# An antibody interface with V-ATPase subunit F

The target was subunit F of the V-type proton ATPase, an ATP-driven proton pump, from the yeast Vanderwaltozyma polyspora. The site was a largely helical surface with adjoining loops, where charged and polar side chains surrounded a little hydrophobic ground.

Target sequence: MSVDKRTLIAVIGDEDTTTGLLLAGIGQITKETNEKNFFIYEDGKTTKEQILNNFINYTQERQDIAILLINQHIAEKIRSDIDNYTNAFPAILEIPSKDHPYDPEKDSVLKRVRRLFGE

Starting binder, an antibody Fv: VH: QVQLVQSGAEVKKPGSSVKVSCKASGYTNLDYFINWVRQAPGQGLEYLGIINMDSGTTNYNEKFKGRVTITADKSTSTAYMELSSLRSEDTAVYYCARSYQYGDKPVNILRVWGQGTMVTVSS VL: DVVMTQSPLSLPVTLGQPASISCRSSQSLVNSDGVNYLYWFQQRPGQSPRRLIYQASTQSSGVPDRFSGSGSGTDFTLKISRVEAEDVGVYYCMQALQYPYTFGQGTKLEIK

Folding the sequences together gives this model.
């Protein structure tokens, strides 16, 4: 009956971003399923398909995720899939990393909001 | 979690047909494939075929060519597998399993499985 | 069709000990993108199969870290670093390089 409750935050991020978020109490292992609510991207090792598998898991298969945090430079590798994402939940929030500052002109959700408000 | 919910167990006579349904529950706006796999009692897994839920395009295991038909109803998010000219050796649990579509190819291959449908063929 | 051959077919293991399952394909499973299309599934008694490993070595979400996959080309291995009681079941390798997808015969893991 509470299958529609979305209370968790998931993270797709580089090591620095994900570690910082975990230390701040964001991201976890869900005990009931032994699922990590985070995925660490490793430059030069992580494939586009690995990013996409985790994106699909957090946004389509999991029903308990309210927010997916993703580094923008990682989001760029699956930009077309994020552009096609139309669900109200989870919200997808693109975030900066130390080495990759956030560019609002690339953010798919922000572009969609801007269109609605004529900006 | 997205679930695949299959129709209930069936008992069939030789020579008849069975049609098993597989309905995706939960919300998804991504296109996907439904695969069909069976398992005879005490035996291994055997792949039957796949359908693209959007286009209806199928690919069948040639072992079952002419006897298996896989169809889709996108409006109800339901795939169907029909097996005709049933024999006692078709007694098995029939599973559906989902892959997602990325471009023209499946990804997240066989990540989500249905609960299985027991089909018993006996006289 | 690509033939998948597992060994052993029966694997009794003492609790807490490692286990290793071998899978061999009749042809290379490496695609033009450099990825091995080899998958491992676990089937506990009375349950549907569960994907453990995709693309030879990557754990599926929710799979315990004690499960690992390795190998490339035609030779692949699933390892369980420390077998637990809940690991009882049948393990299958599968190729998804080409249709039809094909499974190994299965390896039944039992506790001694």
């Amino acid at each position: 009956m509470s299958v529609d409750k979305r209370t968790l935050i998931a993270v797709i991020g580089d090591e620095d971003t994900t570690t910082g978020l975990l230390l701040a109490g964001i991201g976890q292992i869900t005990k009931e399923t032994n699922e990590k609510n985070f995925f660490i991207y490793e430059d030069g090792k992580t494939t586009k398909e690995q990013i996409l598998n985790n994106f699909i898991n957090y946004t389509q298969e999991r029903q308990d995720i309210a927010i997916l945090l993703i580094n923008q430079h990682i989001a760029e590798k699956i930009r077309s899939d994020i552009d096609n994402y139309t669900n109200a939940f989870p919200a997808i929030l693109e975030i900066p990393s130390k080495d990759h500052p956030y560019d609002p002109e690339k953010d798919s959700v922000l572009k969609r909001v801007r269109r609605l408000f004529g900006e | 979690q997205v679930q695949l919910v299959q129709s209930g167990a069936e008992v069939k006579k030789p020579g008849s047909s069975v049609k098993v349904s597989c309905k995706a529950s939960g919300y998804t706006n991504l296109d996907y494939f439904i695969n069909w796999v069976r398992q005879a009692p005490g035996q291994g897994l055997e792949y039957l075929g796949i359908i693209n839920m959007d286009s209806g395009t199928t690919n069948y295991n040639e072992k079952f060519k002419g006897r298996v038909t896989i169809t889709a109803d996108k409006s109800t998010s339901t795939a169907y597998m029909e097996l005709s000219s049933l024999r006692s050796e078709d007694t098995a649990v029939y599973y559906c399993a989902r892959s997602y579509q990325y471009g023209d190819k499946p990804v997240n291959i066989l990540r989500v499985w249905g609960q299985g449908t027991m089909v018993t063929v006996s006289s | 069709d690509v033939v998948m051959t597992q060994s052993p077919l029966s694997l009794p293991v003492t609790l807490g000990q490692p286990a290793s399952i071998s899978c061999r394909s009749s042809q290379s499973l490496v695609n033009s993108d450099g990825v091995n299309y080899l998958y491992w599934f676990q089937q506990r008694p009375g349950q549907s199969p569960r994907r453990l490993i995709y693309q030879a070595s990557t754990q599926s979400s929710g799979v315990p870290d004690r499960f690992s996959g390795s190998g490339s080309g035609t030779d692949f291995t699933l390892k369980i670093s420390r077998v637990e009681a809940e690991d009882v079941g049948v393990y299958y390798c599968m190729q998804a390089l080409q249709y039809p997808y094909t499974f190994g015969q299965g390896t039944k893991l039992e506790i001694k």

HC and LC mark the binder's heavy and light chains, each numbered sequentially, and residues without a prefix belong to the target. All structures and outcomes came from computation, not measurement. Each round mutated the parent, meaning the best design up to that point, and was judged against it.

## The heavy-chain loops CDR-H1 and CDR-H3

In round 1, HC Asn29→Asp was applied in CDR-H1, and predicted binding went down. The mutation turned a neutral amide into a carboxylate, but neither design could be placed reliably on the target, so no contact explained the drop. The starting design remained the parent.

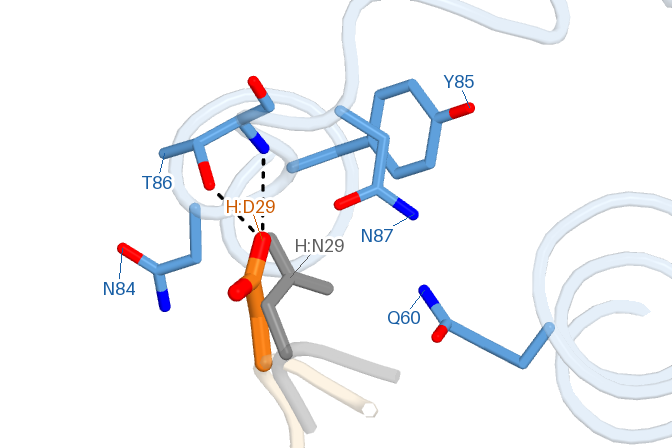
HC Asn29→Asp is shown near Gln60, Asn84 and Asn87, with the old side chain gray, the new one orange and target residues blue. These views use one predicted model apiece and draw its polar contacts as dashes; the text follows the consensus of the predictions, so the two can differ.

On the prediction for round 2, HC Asp31→Asn made binding stronger. Removing this CDR-H1 charge gave a credible pose, with the new amide just grazing Asn84. So light a contact explained little, though less negative charge may have suited a site rich in carboxylates. This variant became the parent.

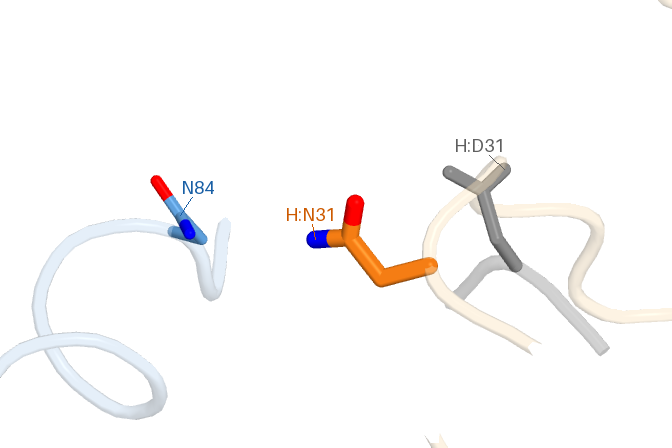
HC Asp31→Asn is shown beside Asn84.

Given HC Tyr27→Asn and HC Tyr100→Leu in round 3, the binder was predicted to bind far worse. In the parent, HC Tyr27 lay against Gln60 and Asn87, while HC Tyr100 in CDR-H3 rested on Ile56 and Asp81 and hydrogen-bonded to the latter. The variant had no dependable pose. Leucine could not supply that hydrogen bond, but either lost ring might have mattered.

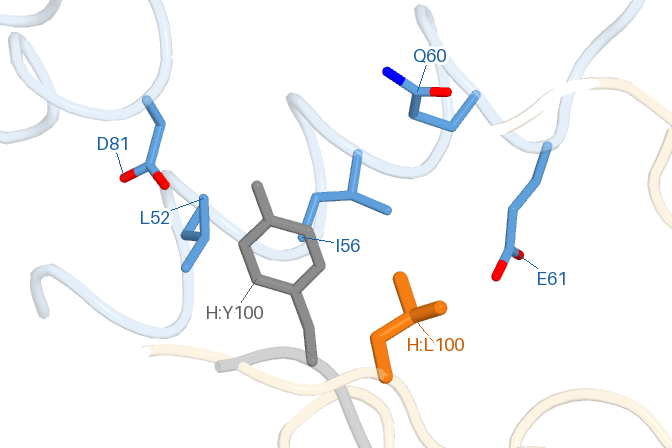
HC Tyr100→Leu is shown with Leu52, Ile56 and Asp81.

With HC Asn31→Asp and HC Tyr102→Leu in place in round 4, the target was engaged about as well as by the parent in the model. The tyrosine had covered Lys48, Leu52 and Asp81, whereas leucine kept only Leu52, and HC Asp31 made no lasting contact. Since undoing round 2 carried no net cost, leucine may have compensated. The parent stood.

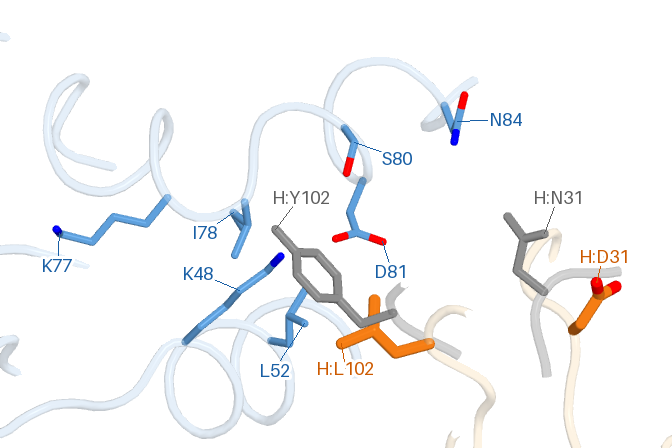
HC Tyr102→Leu and HC Asn31→Asp are shown with Lys48, Leu52, Asp81 and Asn84.

For the HC Asn29→Phe variant of round 5, expected binding was far weaker than the parent's. The asparagine had only brushed Gln60, yet with a bulky ring there the binder no longer settled convincingly. That faint contact did not account for so large a loss.

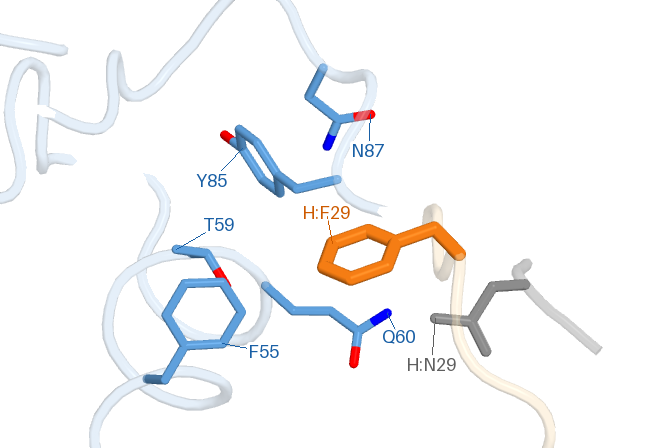
HC Asn29→Phe is shown with Phe55, Thr59, Gln60 and Asn87.

When HC Tyr100→Leu and HC Tyr102→Gln were applied in round 6, predicted binding fell sharply. Between them, the rings had covered Lys48, Leu52, Ile56 and Asp81, and without them the pose was uncertain. The mutation shared with round 3 cast suspicion on HC Leu100, although it was never tested alone.

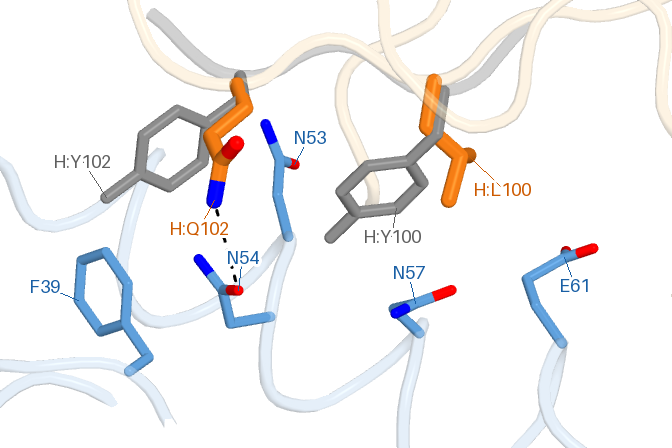
HC Tyr100→Leu and HC Tyr102→Gln are shown near Asn53, Asn57 and Glu61, with the old binder overlaid on the new pose.

On the prediction for round 7, HC Asn29→Phe with HC Tyr102→Ser made binding far stronger, and both were carried forward. HC position 29 traded a glancing contact with Gln60 for one with Asn84, while HC Ser102 replaced the tyrosine's broad packing with a hydrogen bond to Asp81.

Only the serine separated this design from round 5, so it made the difference when HC Phe29 was present. Perhaps a small hydroxyl side chain fitted between Lys48 and Asp81 more easily than a ring. Whether the phenylalanine itself helped remained unknown.

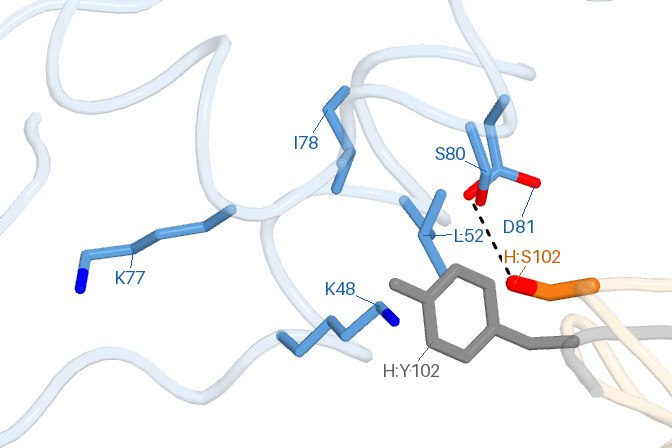
HC Tyr102→Ser is shown with Lys48, Leu52 and Asp81.

## Along the helix from Glu49 to Glu61

Given HC Thr57→Lys and HC Asn108→Asp in round 8, the binder was expected to bind much as before, and neither was kept. HC position 57, in CDR-H2, had no persistent contact in either form. HC Asp108 preserved the backbone hydrogen bond to Glu49 and the packing against Asn53 and Ile56, plausibly because aspartate closely matches asparagine in shape.

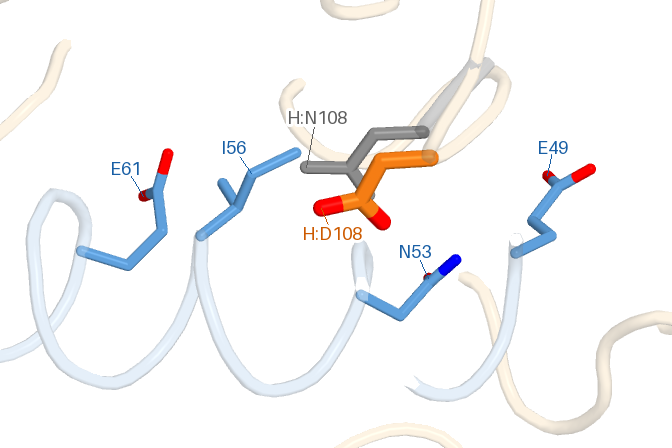
HC Asn108→Asp is shown with Glu49, Asn53 and Ile56.

With LC Thr58→His in place in round 9, modelled engagement roughly matched the parent's. This CDR-L2 residue still leaned on Gln50 and now hydrogen-bonded to it. An exposed hydrogen bond often merely replaces one to water, which may be why it brought no gain. The threonine stayed.

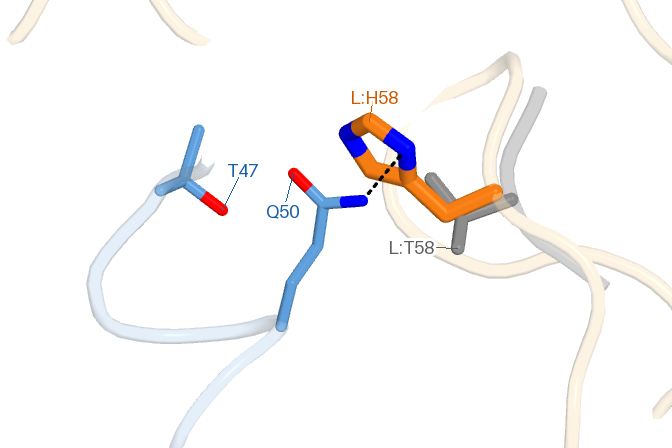
LC Thr58→His is shown with Thr47 and Gln50.

For the HC Tyr27→Leu variant of round 10, expected binding was on par with that of the parent, which was retained. By now the tyrosine only skimmed Asn87, and leucine similarly skimmed Gln60, while HC Thr28 gained a hydrogen bond to Asn87. The ring seemed dispensable in this background.

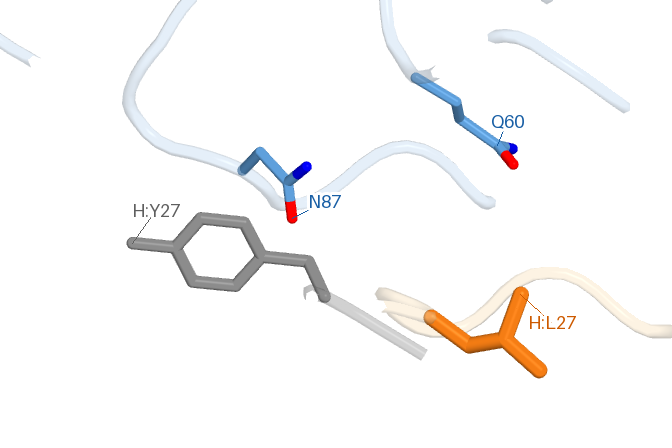
HC Tyr27→Leu is shown with Gln60 and Asn87.

When LC Tyr54→Asn and LC Thr58→Asn were applied in round 11, predicted binding went down. The framework residue LC Tyr54 had spanned Glu49, Gln50 and Asn53, but its replacement scarcely reached Asn53, and LC Arg51 lost its hydrogen bond there. LC Asn58 held on to Gln50 and added a hydrogen bond, making the missing ring the likelier cause.

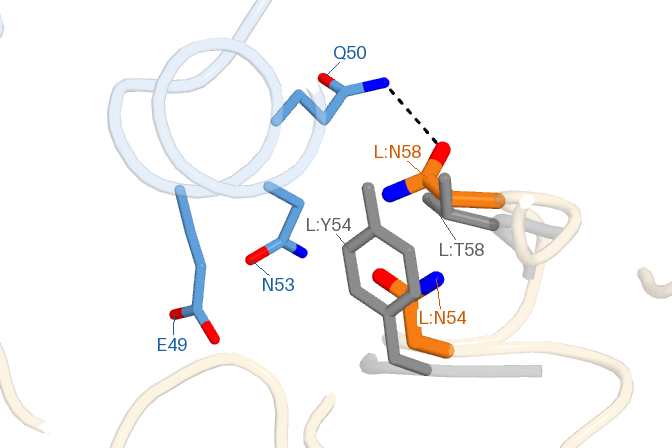
LC Tyr54→Asn and LC Thr58→Asn are shown with Glu49, Gln50 and Asn53.

On the prediction for round 12, HC Leu30→Tyr with HC Arg111→Lys left binding essentially unchanged. Where leucine had made no stable contact, tyrosine lay against Phe55, Ile56 and Gln60 and hydrogen-bonded to Thr59. Lysine kept the arginine's salt bridge to Glu61 but not its packing, and HC Asn108 slipped off Asn53 and Ile56. Gains and losses may have cancelled, and neither mutation was adopted.

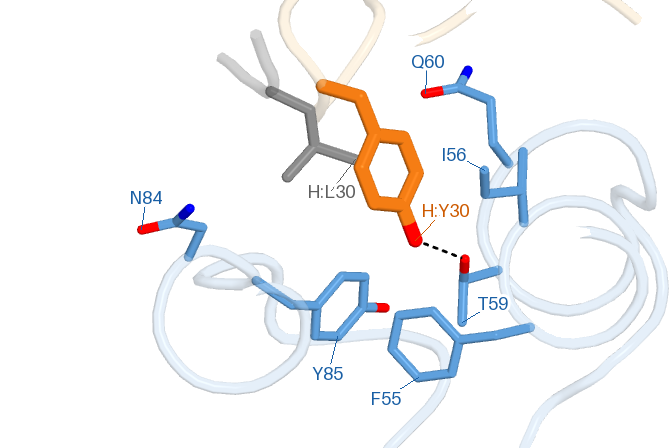
HC Leu30→Tyr is shown with Phe55, Ile56, Thr59 and Gln60.

## CDR-H3 and the neighbouring light chain

Given HC Arg98→Asn and HC Val107→Tyr in round 13, the binder was predicted to bind slightly better, and it became the parent. HC Asn98 gave up a marginal contact with Gln60. HC Tyr107 extended the valine's coverage of Glu49 and Leu52 to Lys48, while HC Ser102 gained a hydrogen bond to Lys48 and HC Tyr100 reached Leu52. A ring can lie along the carbon stems of charged side chains, a plausible benefit here, though neither mutation was isolated.

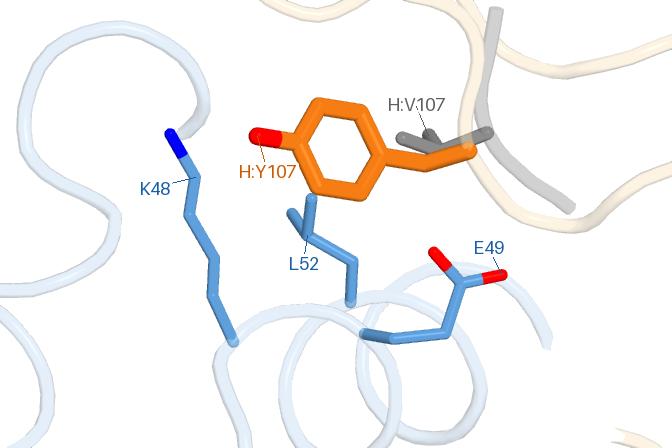
HC Val107→Tyr is shown with Lys48, Glu49 and Leu52.

With HC Asn108→Ser and HC Arg111→Asn in place in round 14, modelled engagement was worse than the parent's. Serine kept the backbone bond to Glu49 and exchanged packing on Asn53 for a hydrogen bond. HC Asn111 offered Glu61 a hydrogen bond in place of a salt bridge and packing. Losing the charge pair may have hurt, as may the smaller contact surface.

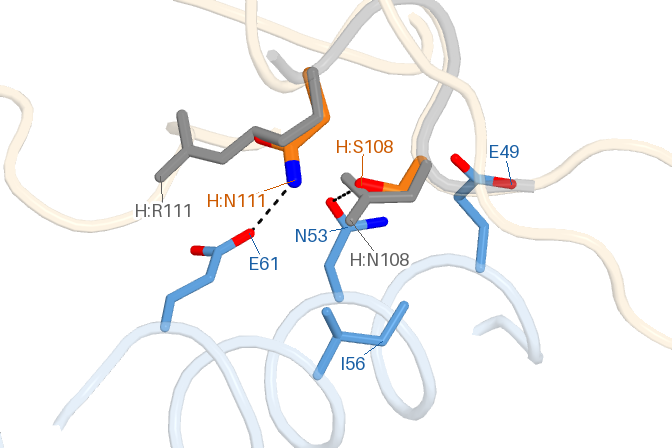
HC Asn108→Ser and HC Arg111→Asn are shown with Glu49, Asn53 and Glu61.

For the round 15 variant, HC Gln101→Lys with HC Tyr107→Val, expected binding was weaker than the parent's. Lysine, like glutamine, merely grazed Asp81, despite its complementary charge. Valine fell short of Lys48, and HC Tyr100 lost its hold on Leu52 and Asp81. This fitted a useful role for HC Tyr107 without excluding harm from the lysine.

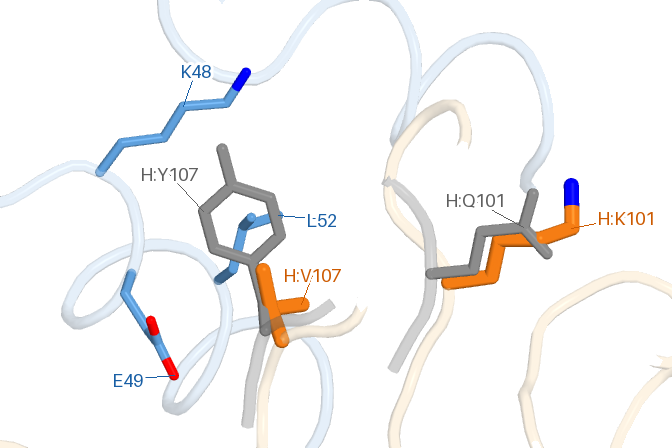
HC Tyr107→Val and HC Gln101→Lys are shown with Lys48, Glu49 and Leu52.

When HC Thr57→Gly and LC Thr58→Ile were applied in round 16, predicted binding stayed flat, and the parent was kept. HC position 57 again had no lasting contact. In this parent LC Thr58 both touched and hydrogen-bonded to Gln50, and isoleucine retained only the packing, again suggesting that the bond was worth little.

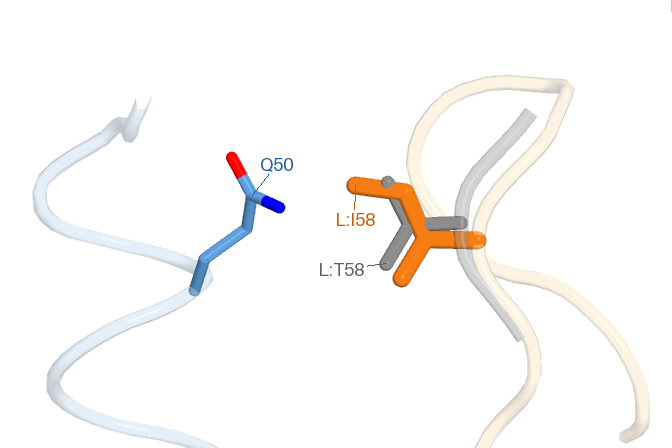
LC Thr58→Ile is shown beside Gln50.

Given HC Tyr107→His and HC Asn108→Lys in round 17, the binder was predicted to bind far worse. The original pair had engaged Lys48, Glu49, Leu52 and Asn53, whereas the variant could not be positioned with confidence. A smaller, more polar ring beside a long cation may have fitted poorly, but the blame could not be divided.

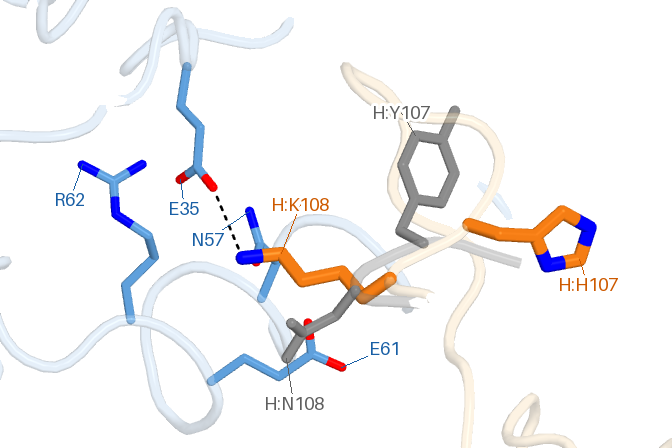
HC Tyr107→His and HC Asn108→Lys are shown near Glu35, Asn57, Glu61 and Arg62, with the old binder overlaid on the new pose.

With LC Tyr54→Ser and LC Thr58→Gln in place in round 18, computed engagement was far worse than the parent's. Glutamine maintained the contacts with Gln50, but serine kept none of the ring's contacts with Glu49, Gln50 and Asn53. The pose shifted, parting HC Ser102 and HC Tyr107 from Lys48 and bringing HC Tyr27 against Arg6 and Gln63. As in round 11, the result suggested that LC Tyr54 helped seat the binder.

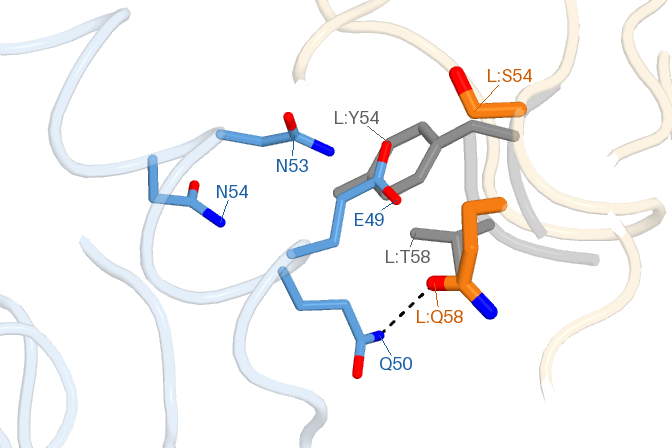
LC Tyr54→Ser and LC Thr58→Gln are shown with Glu49, Gln50, Asn53 and Asn54.

For the round 19 variant, HC Asn108→Ser with HC Ile109→His, expected binding was far weaker than the parent's. Serine made the same bonds as in round 14, and histidine, like isoleucine, hardly met Glu49. Elsewhere, HC Arg111 lost its packing on Glu61, as did LC Thr58 on Gln50. The local contacts did not explain so steep a fall, which may have reflected a disturbed loop.

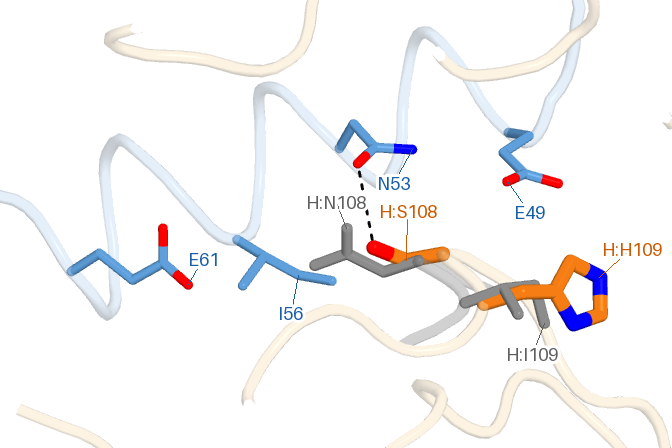
HC Asn108→Ser and HC Ile109→His are shown with Glu49, Asn53, Ile56 and Glu61.

## The interface as a whole

The best design came from round 13 and carried HC Asn29→Phe, HC Asp31→Asn, HC Arg98→Asn, HC Tyr102→Ser and HC Val107→Tyr. Its predicted binding was far better than the starting design's, with moderate confidence in the interface.

Final sequence: VH: QVQLVQSGAEVKKPGSSVKVSCKASGYTFLNYFINWVRQAPGQGLEYLGIINMDSGTTNYNEKFKGRVTITADKSTSTAYMELSSLRSEDTAVYYCANSYQSGDKPYNILRVWGQGTMVTVSS VL: DVVMTQSPLSLPVTLGQPASISCRSSQSLVNSDGVNYLYWFQQRPGQSPRRLIYQASTQSSGVPDRFSGSGSGTDFTLKISRVEAEDVGVYYCMQALQYPYTFGQGTKLEIK

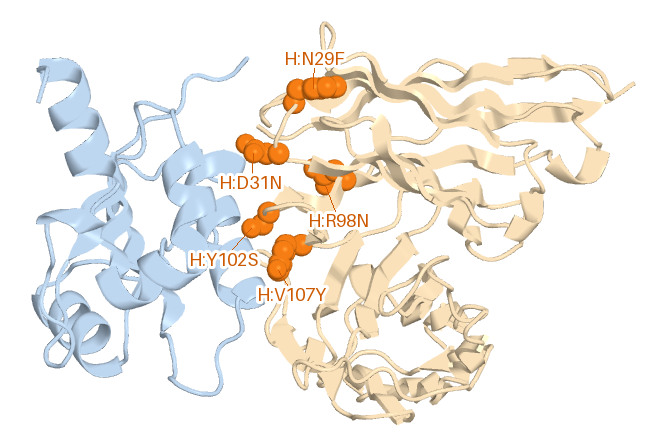
The final complex is shown with the target pale blue, the binder pale orange and side chains that differ from the start as orange spheres.

The predictions favored aromatic side chains spread along the target's helical face. HC Tyr100 covered Leu52 and Ile56 while bonding to Asp81, HC Tyr107 lay over Lys48, Glu49 and Leu52, and LC Tyr54 spanned Glu49, Gln50 and Asn53. Around these rings, they favored a small hydroxyl at HC position 102 to link Lys48 and Asp81, an asparagine-shaped residue at HC position 108 against Asn53, and a positive charge at HC position 111 opposite Glu61. LC Arg51 and LC Gln55 added hydrogen bonds to Asn53 and Thr47, respectively, but were never varied.

HC position 57 and LC position 58 tolerated varied chemistry without predicted gain. The changes to avoid appeared to be shrinking those tyrosines, neutralizing HC position 111, and placing serine or lysine at HC position 108 or histidine at HC position 109. These warnings rested on paired mutations, so they remained inferences, and HC Phe29 showed how differently one mutation could fare in different company.